# Reshaping a minibinder against a Nonlabens cupin protein

A valine on one of the target's strands sits at the middle of this binding site, touched by two helices of a 67-residue minibinder. The target is a sugar 3,4-ketoisomerase QdtA cupin domain-containing protein from an unclassified Nonlabens.

Target sequence, possibly one domain of the protein: MIKPRLINGGIARDHRGSITFNNDLDLTAVKRMYCVHNENTDLRRGWQGHRIEQRWFTAIQGSFKVDLVHLDSFDVKMDYHSSFVLTGDISQTLWIPAGYVSCIKANTLENKLLIFADYKMGEIEDEYRFDLGHFNLF

Starting binder: QELFSPEDLQGLSEEQLRVAEVIRDFYKQEGMPPDPEKRKALREAHLEKLREGPQAAMDYLNEKANQ

Co-folded model of the target and the binder:
Amino acid sequence: MIKPRLINGGIARDHRGSITFNNDLDLTAVKRMYCVHNENTDLRRGWQGHRIEQRWFTAIQGSFKVDLVHLDSFDVKMDYHSSFVLTGDISQTLWIPAGYVSCIKANTLENKLLIFADYKMGEIEDEYRFDLGHFNLF
Amino acid sequence: QELFSPEDLQGLSEEQLRVAEVIRDFYKQEGMPPDPEKRKALREAHLEKLREGPQAAMDYLNEKANQ
């Protein structure tokens, strides 16, 4: 089973400000980009995910808690849940393989989560959605 | 209740202070271990990583988040 992982970058600073970069992040497969903003810190956006598409999550403003469920592991009652905290204060991208659904909660009122994906909108039928209570985690 | 005292936070950068808030918010939501000795050890470990820098602090937080 392929597991999500954090890909670390860096921040370069000088008198003009900073450049946040991630040279270990391979963007070759990326075909789509979008940005999530949660209106408040109580909102959970999920469960939503894919069995074929992979995604990359980077907090560019504020911080988020991202919960992930691996669908096949849930079906066979194996260890299926992972949790990650992302902040725009460092350069860090969460890579999410195919087979995971996500739930996104912002910890700050000012928040932006940049998302890349490796399929264009509508290119394949691969969207899976579940009620927040489906996995009995919240 | 206070994860980090004002003395703990002296000399930290703005990024380290914001990460300290991220850590506090995580444990406010997820809870701390009930054992006082484990809480003290966990707090001290987080503080050590926080003083190393914001990246080290976040890496450690995510290590604990998946335990």
């Amino acid at each position: 089973m392929i597991k999500p992982r954090l890909i670390n970058g860096g921040i370069a600073r000088d008198h003009r400000g900073s450049i946040t970069f991630n040279n270990d992040l391979d963007l070759t497969a990326v075909k789509r980009m979008y940005c999530v903003h949660n209106e408040n810190t109580d909102l959970r956006r999920g469960w939503q995910g894919h069995r074929i598409e992979q995604r990359w999550f980077t907090a560019i403003q504020g911080s988020f808690k991202v919960d992930l469920v691996h669908l096949d592991s849930f079906d066979v009652k194996m260890d299926y849940h992972s949790s990650f905290v992302l902040t725009g204060d460092i350069s860090q991208t969460l890579w999410i393989p195919a087979g995971y659904v996500s739930c996104i909660k912002a910890n700050t009122l000012e928040n932006k989560l940049l998302i890349f994906a490796d399929y264009k909108m509508g290119e394949i039928e691969d969207e899976y959605r579940f009620d927040l209570g489906h996995f009995n985690l919240f | 209740q206070e994860l980090f005292s004002p003395e703990d936070l002296q000399g930290l950068s703005e990024e380290q202070l914001r990460v300290a808030e991220v850590i506090r918010d995580f444990y406010k939501q997820e809870g701390m271990p009930p054992d006082p000795e484990k809480r003290k050890a966990l707090r001290e470990a987080h503080l050590e990583k926080l003083r190393e820098g914001p990246q080290a602090a976040m890496d450690y937080l995510n290590e604990k988040a998946n335990q």

That valine is the target's Val85, met by Phe26 from the binder's first helix and by Met58, Leu61 and Asn62 from its third. Around them, binder Glu15, Arg18 and Glu30 form salt bridges with target Arg13, Asp89 and Lys65, respectively.

Every structure and outcome here is a computed prediction, with nothing measured in a lab. Each candidate is made from the best design so far, and its replacements carry forward only if it improves on that design.

## Candidate 1

What do p.Glu15Asp and p.Leu61Trp do to binding?

They are predicted to impair it. The shorter Asp15 keeps the binder's salt bridge to target Arg13 but stops packing against it, while Trp61 rests on target Val85 as leucine did. Binder Pro54 also leaves target Ile90. The bulky ring may nudge the third helix, though neither replacement is tested alone.

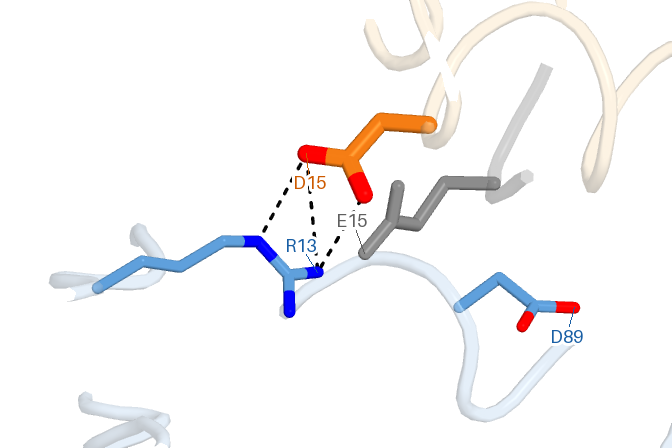
The p.Glu15Asp replacement, with the old side chain gray, the new one orange, and target Arg13 and Asp89 blue. Each close-up shows one of several predicted models, with close polar atoms joined by dashes; some don't hold up in repeat predictions, and the text doesn't count them.

## Candidate 2

Is the variant with p.Glu15Tyr and p.Gln29Glu better, worse or the same as the best design so far?

About the same, by prediction. Binder Tyr15 trades the salt bridge with target Arg13 for a hydrogen bond and spreads onto target Ile11 and Asp89. Binder position 29, previously at the fringe, gains a salt bridge to target Lys105. The changes may offset each other, or both may matter little.

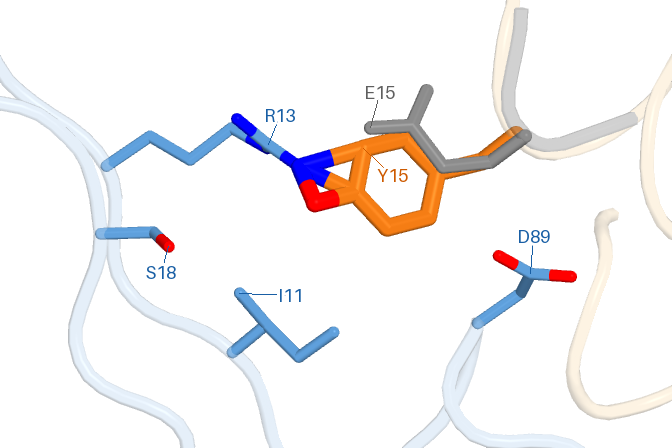
The p.Glu15Tyr replacement beside target Ile11, Arg13 and Asp89.

## Candidate 3

Do p.Glu15Arg and p.Phe26Arg make a stronger binder, a weaker binder or no change?

Essentially no computed change. Binder Arg15 puts a positive charge near target Arg13 but hydrogen-bonds to the backbone of target Asp89. Binder Arg26 only grazes target Val85, where the phenyl ring lay. Neither the original salt bridge nor the ring seems indispensable.

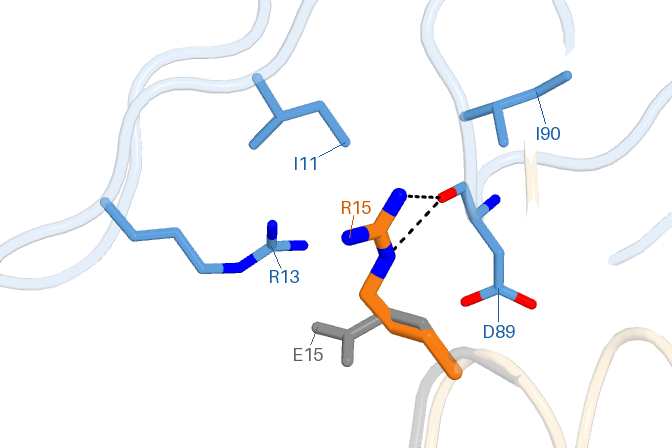
The p.Glu15Arg replacement near target Arg13 and Asp89.

## Candidate 4

If p.Leu61Phe and p.Asn62Ser go in, does binding go down?

Yes, predicted binding drops sharply, and the binder sits differently. Binder Ser62 still hydrogen-bonds to the backbone of target Val85, but touches target Thr87 in place of Leu6, Phe84 and Val85. Binder Phe61 stays against the valine. Serine may be too short to fill asparagine's space, although the larger neighbor could also move the helix.

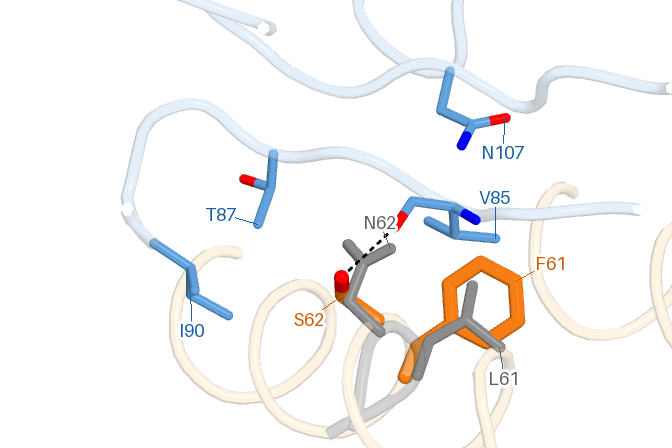
The p.Asn62Ser and p.Leu61Phe replacements near target Val85 and Thr87, with the old binder laid onto the new pose.

## Candidate 5

Is p.Arg18Glu with p.Ala65Gln a neutral change for binding?

No, it is predicted to be detrimental. Reversing the charge at binder position 18 turns a salt bridge with target Asp89 into a meeting of two acids. Binder Gln65 reaches farther than alanine and hydrogen-bonds to target Ser83, a gain that the repulsion plausibly outweighs.

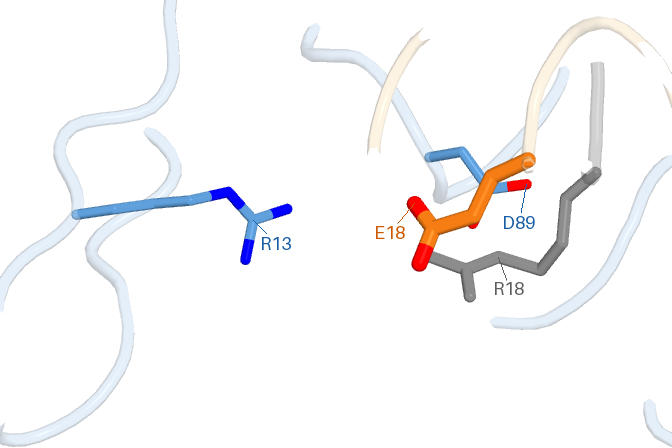
The p.Arg18Glu replacement with target Arg13 and Asp89.

## Candidate 6

How do p.Val22Trp and p.Met58Leu affect binding?

They greatly impair modelled binding. Binder Trp22 covers target Ser63, Thr87 and Asn107, where valine made little contact, and binder Leu58 loses methionine's contact with Thr87. The binder's Glu15 salt bridge disappears, as does the packing of its Phe26 against target Val85. The large ring may be wedging the first helix out of place.

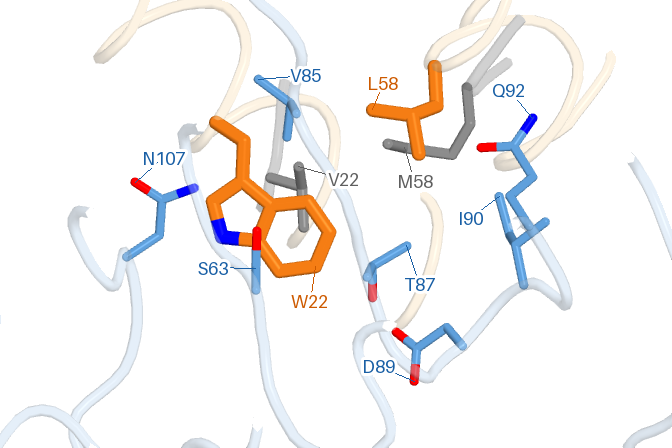
The p.Val22Trp and p.Met58Leu replacements among target Ser63, Val85, Thr87, Ile90 and Asn107.

## Candidate 7

With p.Glu15Arg and p.Met58Gln, is the binder better, worse or the same?

Far worse, by prediction. Binder Arg15 again approaches target Arg13. Binder Gln58 still touches target Ile90, but swaps methionine's packing against target Val85 and Thr87 for hydrogen bonds. Since candidate 3 tolerates Arg15, suspicion falls on Gln58, whose bonds may not repay the cost of taking an amide out of water.

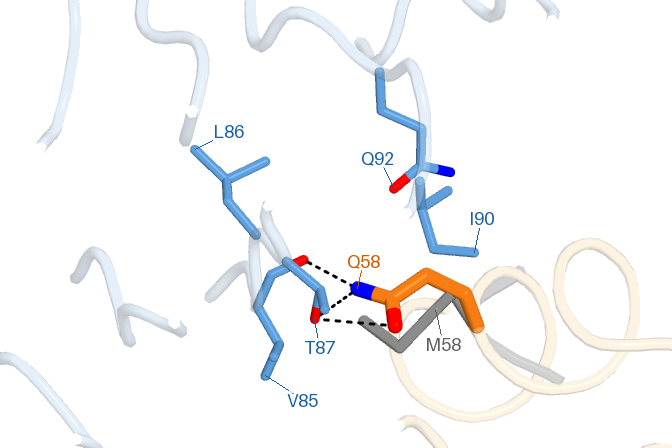
The p.Met58Gln replacement beside target Val85, Thr87 and Ile90.

## Candidate 8

Where do p.Arg24Asn and p.Ala65Leu belong: stronger binder, weaker binder or no change?

Stronger binder, as computed, and both carry forward into the new best design so far. Binder Leu65 lies against target Ser83 and Phe84, where alanine only brushed the serine. Binder Val22 also settles on target Thr87, and binder Phe26 and Glu30 on target Lys65. Position 24 has no lasting target contact either way, so leucine's added packing is the likelier cause.

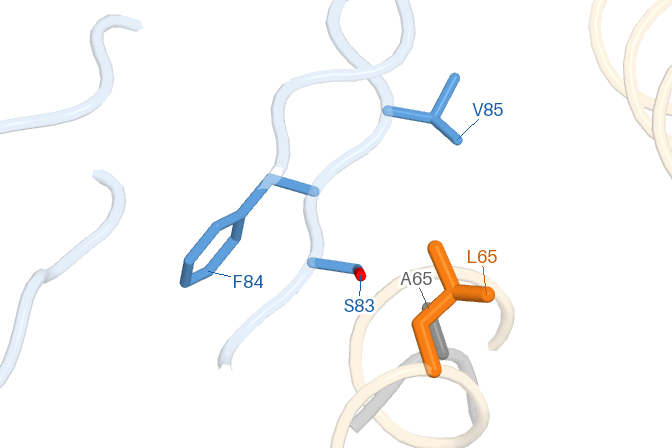
The p.Ala65Leu replacement with target Ser83, Phe84 and Val85.

## Candidate 9

Does binding fall with p.Leu61Phe and p.Asn66Lys?

Yes, it is predicted to fall. Binder Asn66 touches target Ser82 and hydrogen-bonds to the backbone of target Ser83, whereas lysine finds no stable partner. Binder Phe61 keeps leucine's contact with target Val85. Losing the backbone bond may loosen the helix end, though the ring could share the blame.

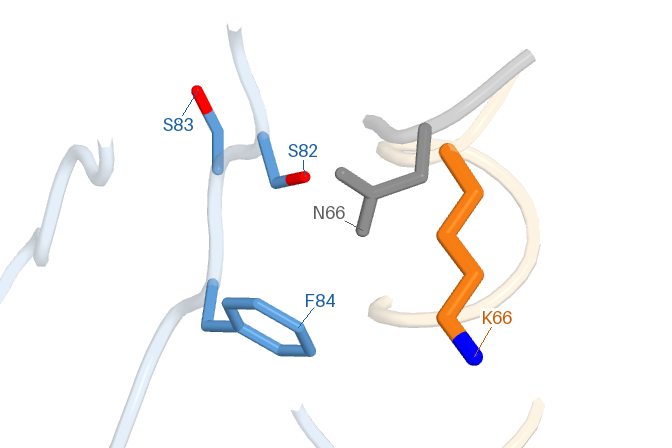
The p.Asn66Lys replacement near target Ser82, Ser83 and Phe84.

## Candidate 10

Are p.Asn62Phe and p.Asn66Trp neutral as far as binding goes?

No, they are predicted to be highly detrimental. The variant cannot be placed reliably on the target, so its contacts are unknown. The two binder asparagines hydrogen-bond to the target backbone at Val85 and Ser83, and large aromatic rings probably cannot reproduce that close polar fit.

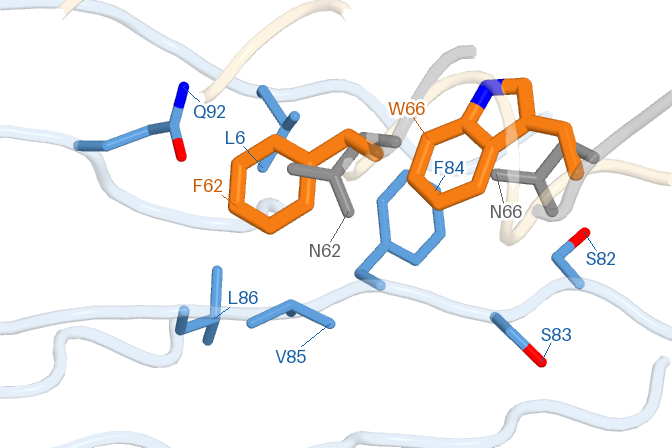
The p.Asn66Trp and p.Asn62Phe replacements along target Ser82 to Leu86, with the variant laid onto the earlier design's pose.

## Candidate 11

What happens to binding with p.Glu15Asp and p.Gln29Leu?

Predicted binding improves, and both replacements join the best design so far. Binder Leu29 gives up glutamine's hydrogen bond to target Lys105 and nestles against target Thr41 and Asn107. Binder Asp15 retains the salt bridge to target Arg13. Because Asp15 also appears in the unsuccessful candidate 1, leucine's packing against these loop residues is the more plausible source of the gain.

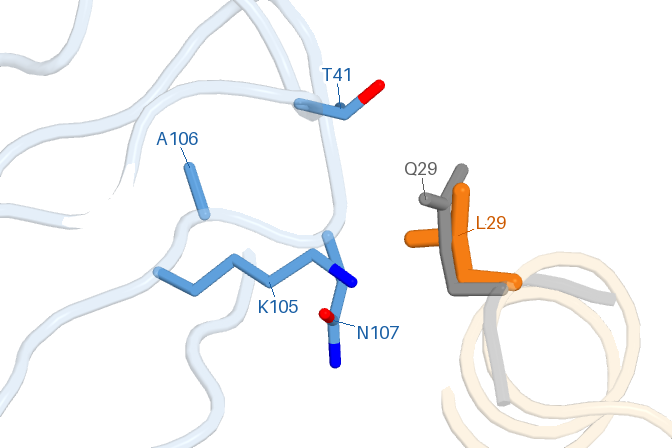
The p.Gln29Leu replacement among target Thr41, Lys105 and Asn107.

## Candidate 12

Against the best design so far, is p.Glu30Leu with p.Leu65Thr better, worse or the same?

Much worse in the prediction. Binder Leu30 cannot make glutamate's salt bridges to target Lys65 and Lys105. The smaller binder Thr65 touches target Ser83 but misses Phe84, which binder Asn62 also leaves. Charge pairing and nonpolar packing are lost together, and either could matter.

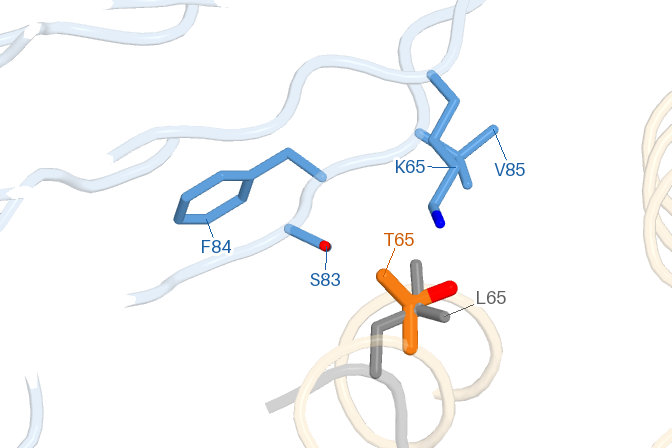
The binder's p.Leu65Thr replacement near target Ser83, Phe84 and Val85.

## Candidate 13

Do p.Glu2Pro and p.Asp15Ala count as strengthening the binder, weakening it or making no change?

No appreciable change is predicted. Binder position 2 lies in a loop and makes no persistent target contact with either side chain. Binder Ala15 gives up the salt bridge to target Arg13, suggesting that this pair adds little, perhaps because water competes for both charges.

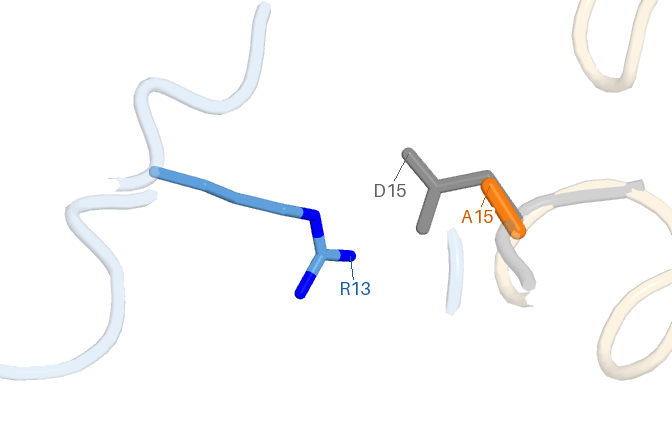
The p.Asp15Ala replacement beside target Arg13.

## Candidate 14

If p.Arg18Phe and p.Glu30Ala are introduced, does binding drop?

Yes, computed binding drops steeply. Binder Phe18 still leans on target Asp89 and removes a positive charge from near target Arg13. Binder Ala30, however, loses both salt bridges to target Lys65 and Lys105. That loss, shared with candidate 12, points toward Glu30 without isolating it.

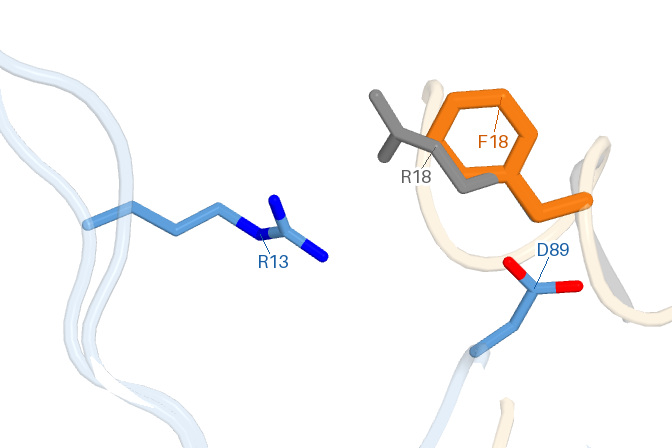
The p.Arg18Phe replacement with target Arg13 and Asp89.

## Candidate 15

Is the pairing of p.Phe26Val and p.Leu61Trp neutral for binding?

No, it is expected to hurt. Binder Val26 touches target Asn107 instead of Lys65 and Val85, and binder Glu30 loses its bridge to target Lys105. Binder Trp61 stays on target Val85. Candidate 3 tolerates losing Phe26 and candidate 1 also declines with Trp61, so the tryptophan may be at fault.

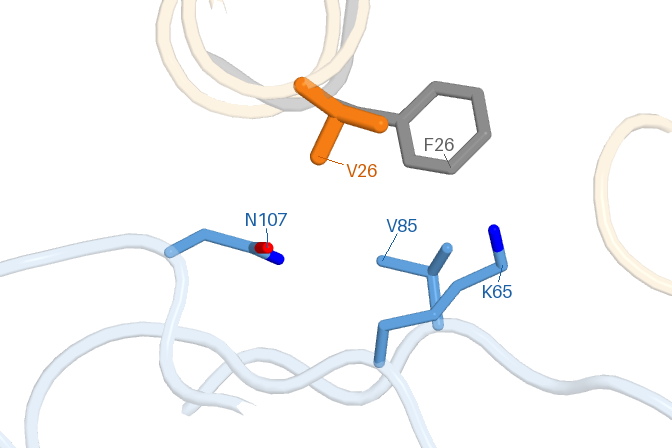
The p.Phe26Val replacement among target Lys65, Val85 and Asn107.

## Candidate 16

What effect do p.Glu30Trp and p.Leu65Lys have on binding?

They severely impair predicted binding. Binder Trp30 lies against target Arg44, Lys65 and Lys105 and hydrogen-bonds to Asn107, but both salt bridges are gone. The binder's new lysine keeps leucine's contact with target Phe84 and adds hydrogen bonds to target Ser83. These additions apparently cannot substitute for an acid facing the target's lysines, for leucine's nonpolar fit, or for both.

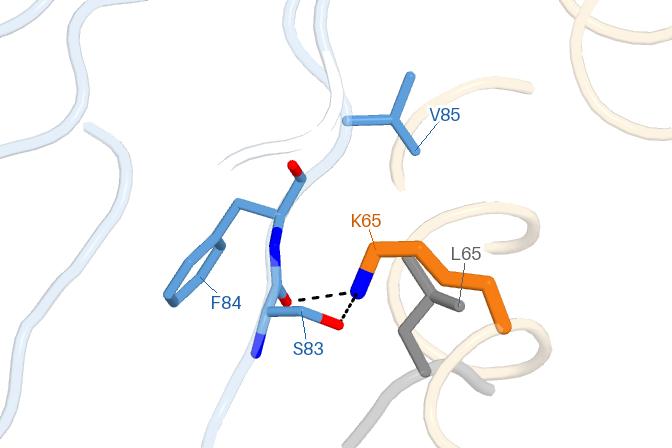
The binder's p.Leu65Lys replacement beside target Ser83, Phe84 and Val85.

## Candidate 17

Do p.Leu29Gln and p.Leu65Tyr leave the design better, worse or the same?

Far worse, as modelled. Binder Gln29 returns to hydrogen-bonding with target Lys105 and leaves target Thr41 and Asn107, while binder Glu30 loses its bridge to that lysine. Binder Tyr65 scarcely reaches target Ser83 and no longer rests on Phe84, perhaps because its rigid ring cannot fit where leucine does.

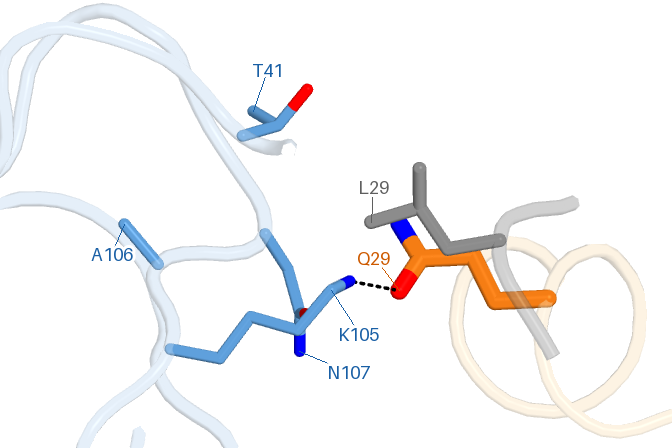
The p.Leu29Gln replacement near target Thr41, Lys105 and Asn107.

## Candidate 18

Which describes p.Leu61Tyr with p.Leu65Ile: stronger binder, weaker binder or no change?

A much weaker binder is predicted. Binder Tyr61 still meets target Val85, and binder Ile65 still meets target Ser83 and Phe84, so the local contacts do not explain the result. Farther off, binder Leu29 loses its packing and Glu30 its bridge to target Lys105. Altered shapes on the third helix may therefore shift the first.

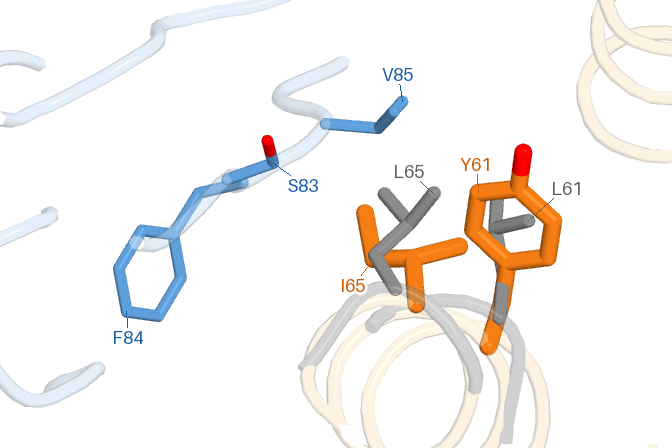
The p.Leu65Ile and p.Leu61Tyr replacements with target Ser83, Phe84 and Val85.

## Which design comes out best?

Candidate 11 does, with far better predicted binding than the start. It carries p.Glu15Asp, p.Arg24Asn, p.Gln29Leu and p.Ala65Leu.

Final binder: QELFSPEDLQGLSEDQLRVAEVINDFYKLEGMPPDPEKRKALREAHLEKLREGPQAAMDYLNEKLNQ

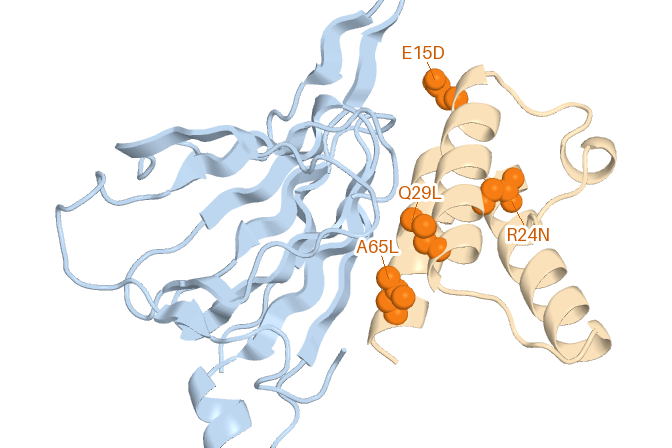
The whole final complex, with the target pale blue, the binder pale orange, and side chains that differ from the start as orange spheres.

## What does this target want from a binder?

The predictions favor a third helix fitted closely along the target strand around Val85. On the binder, that means flexible, nonpolar Met58, leucines at 61 and 65, and asparagines at 62 and 66 whose amides bond to the target backbone.

On the binder's first helix, they favor an acid at 30 facing target Lys65 and Lys105, leucine at 29 against target Thr41 and Asn107, and a small side chain at 22. Binder position 15 accepts varied chemistry, and Phe26 appears replaceable, at least in the starting design.

The predictions argue against aromatic rings at binder positions 22, 61, 62, 65 and 66, a polar residue at 58, an acid at 18 beside target Asp89, and any loss of charge at 30. Because the replacements come in pairs, each of these preferences is an inference.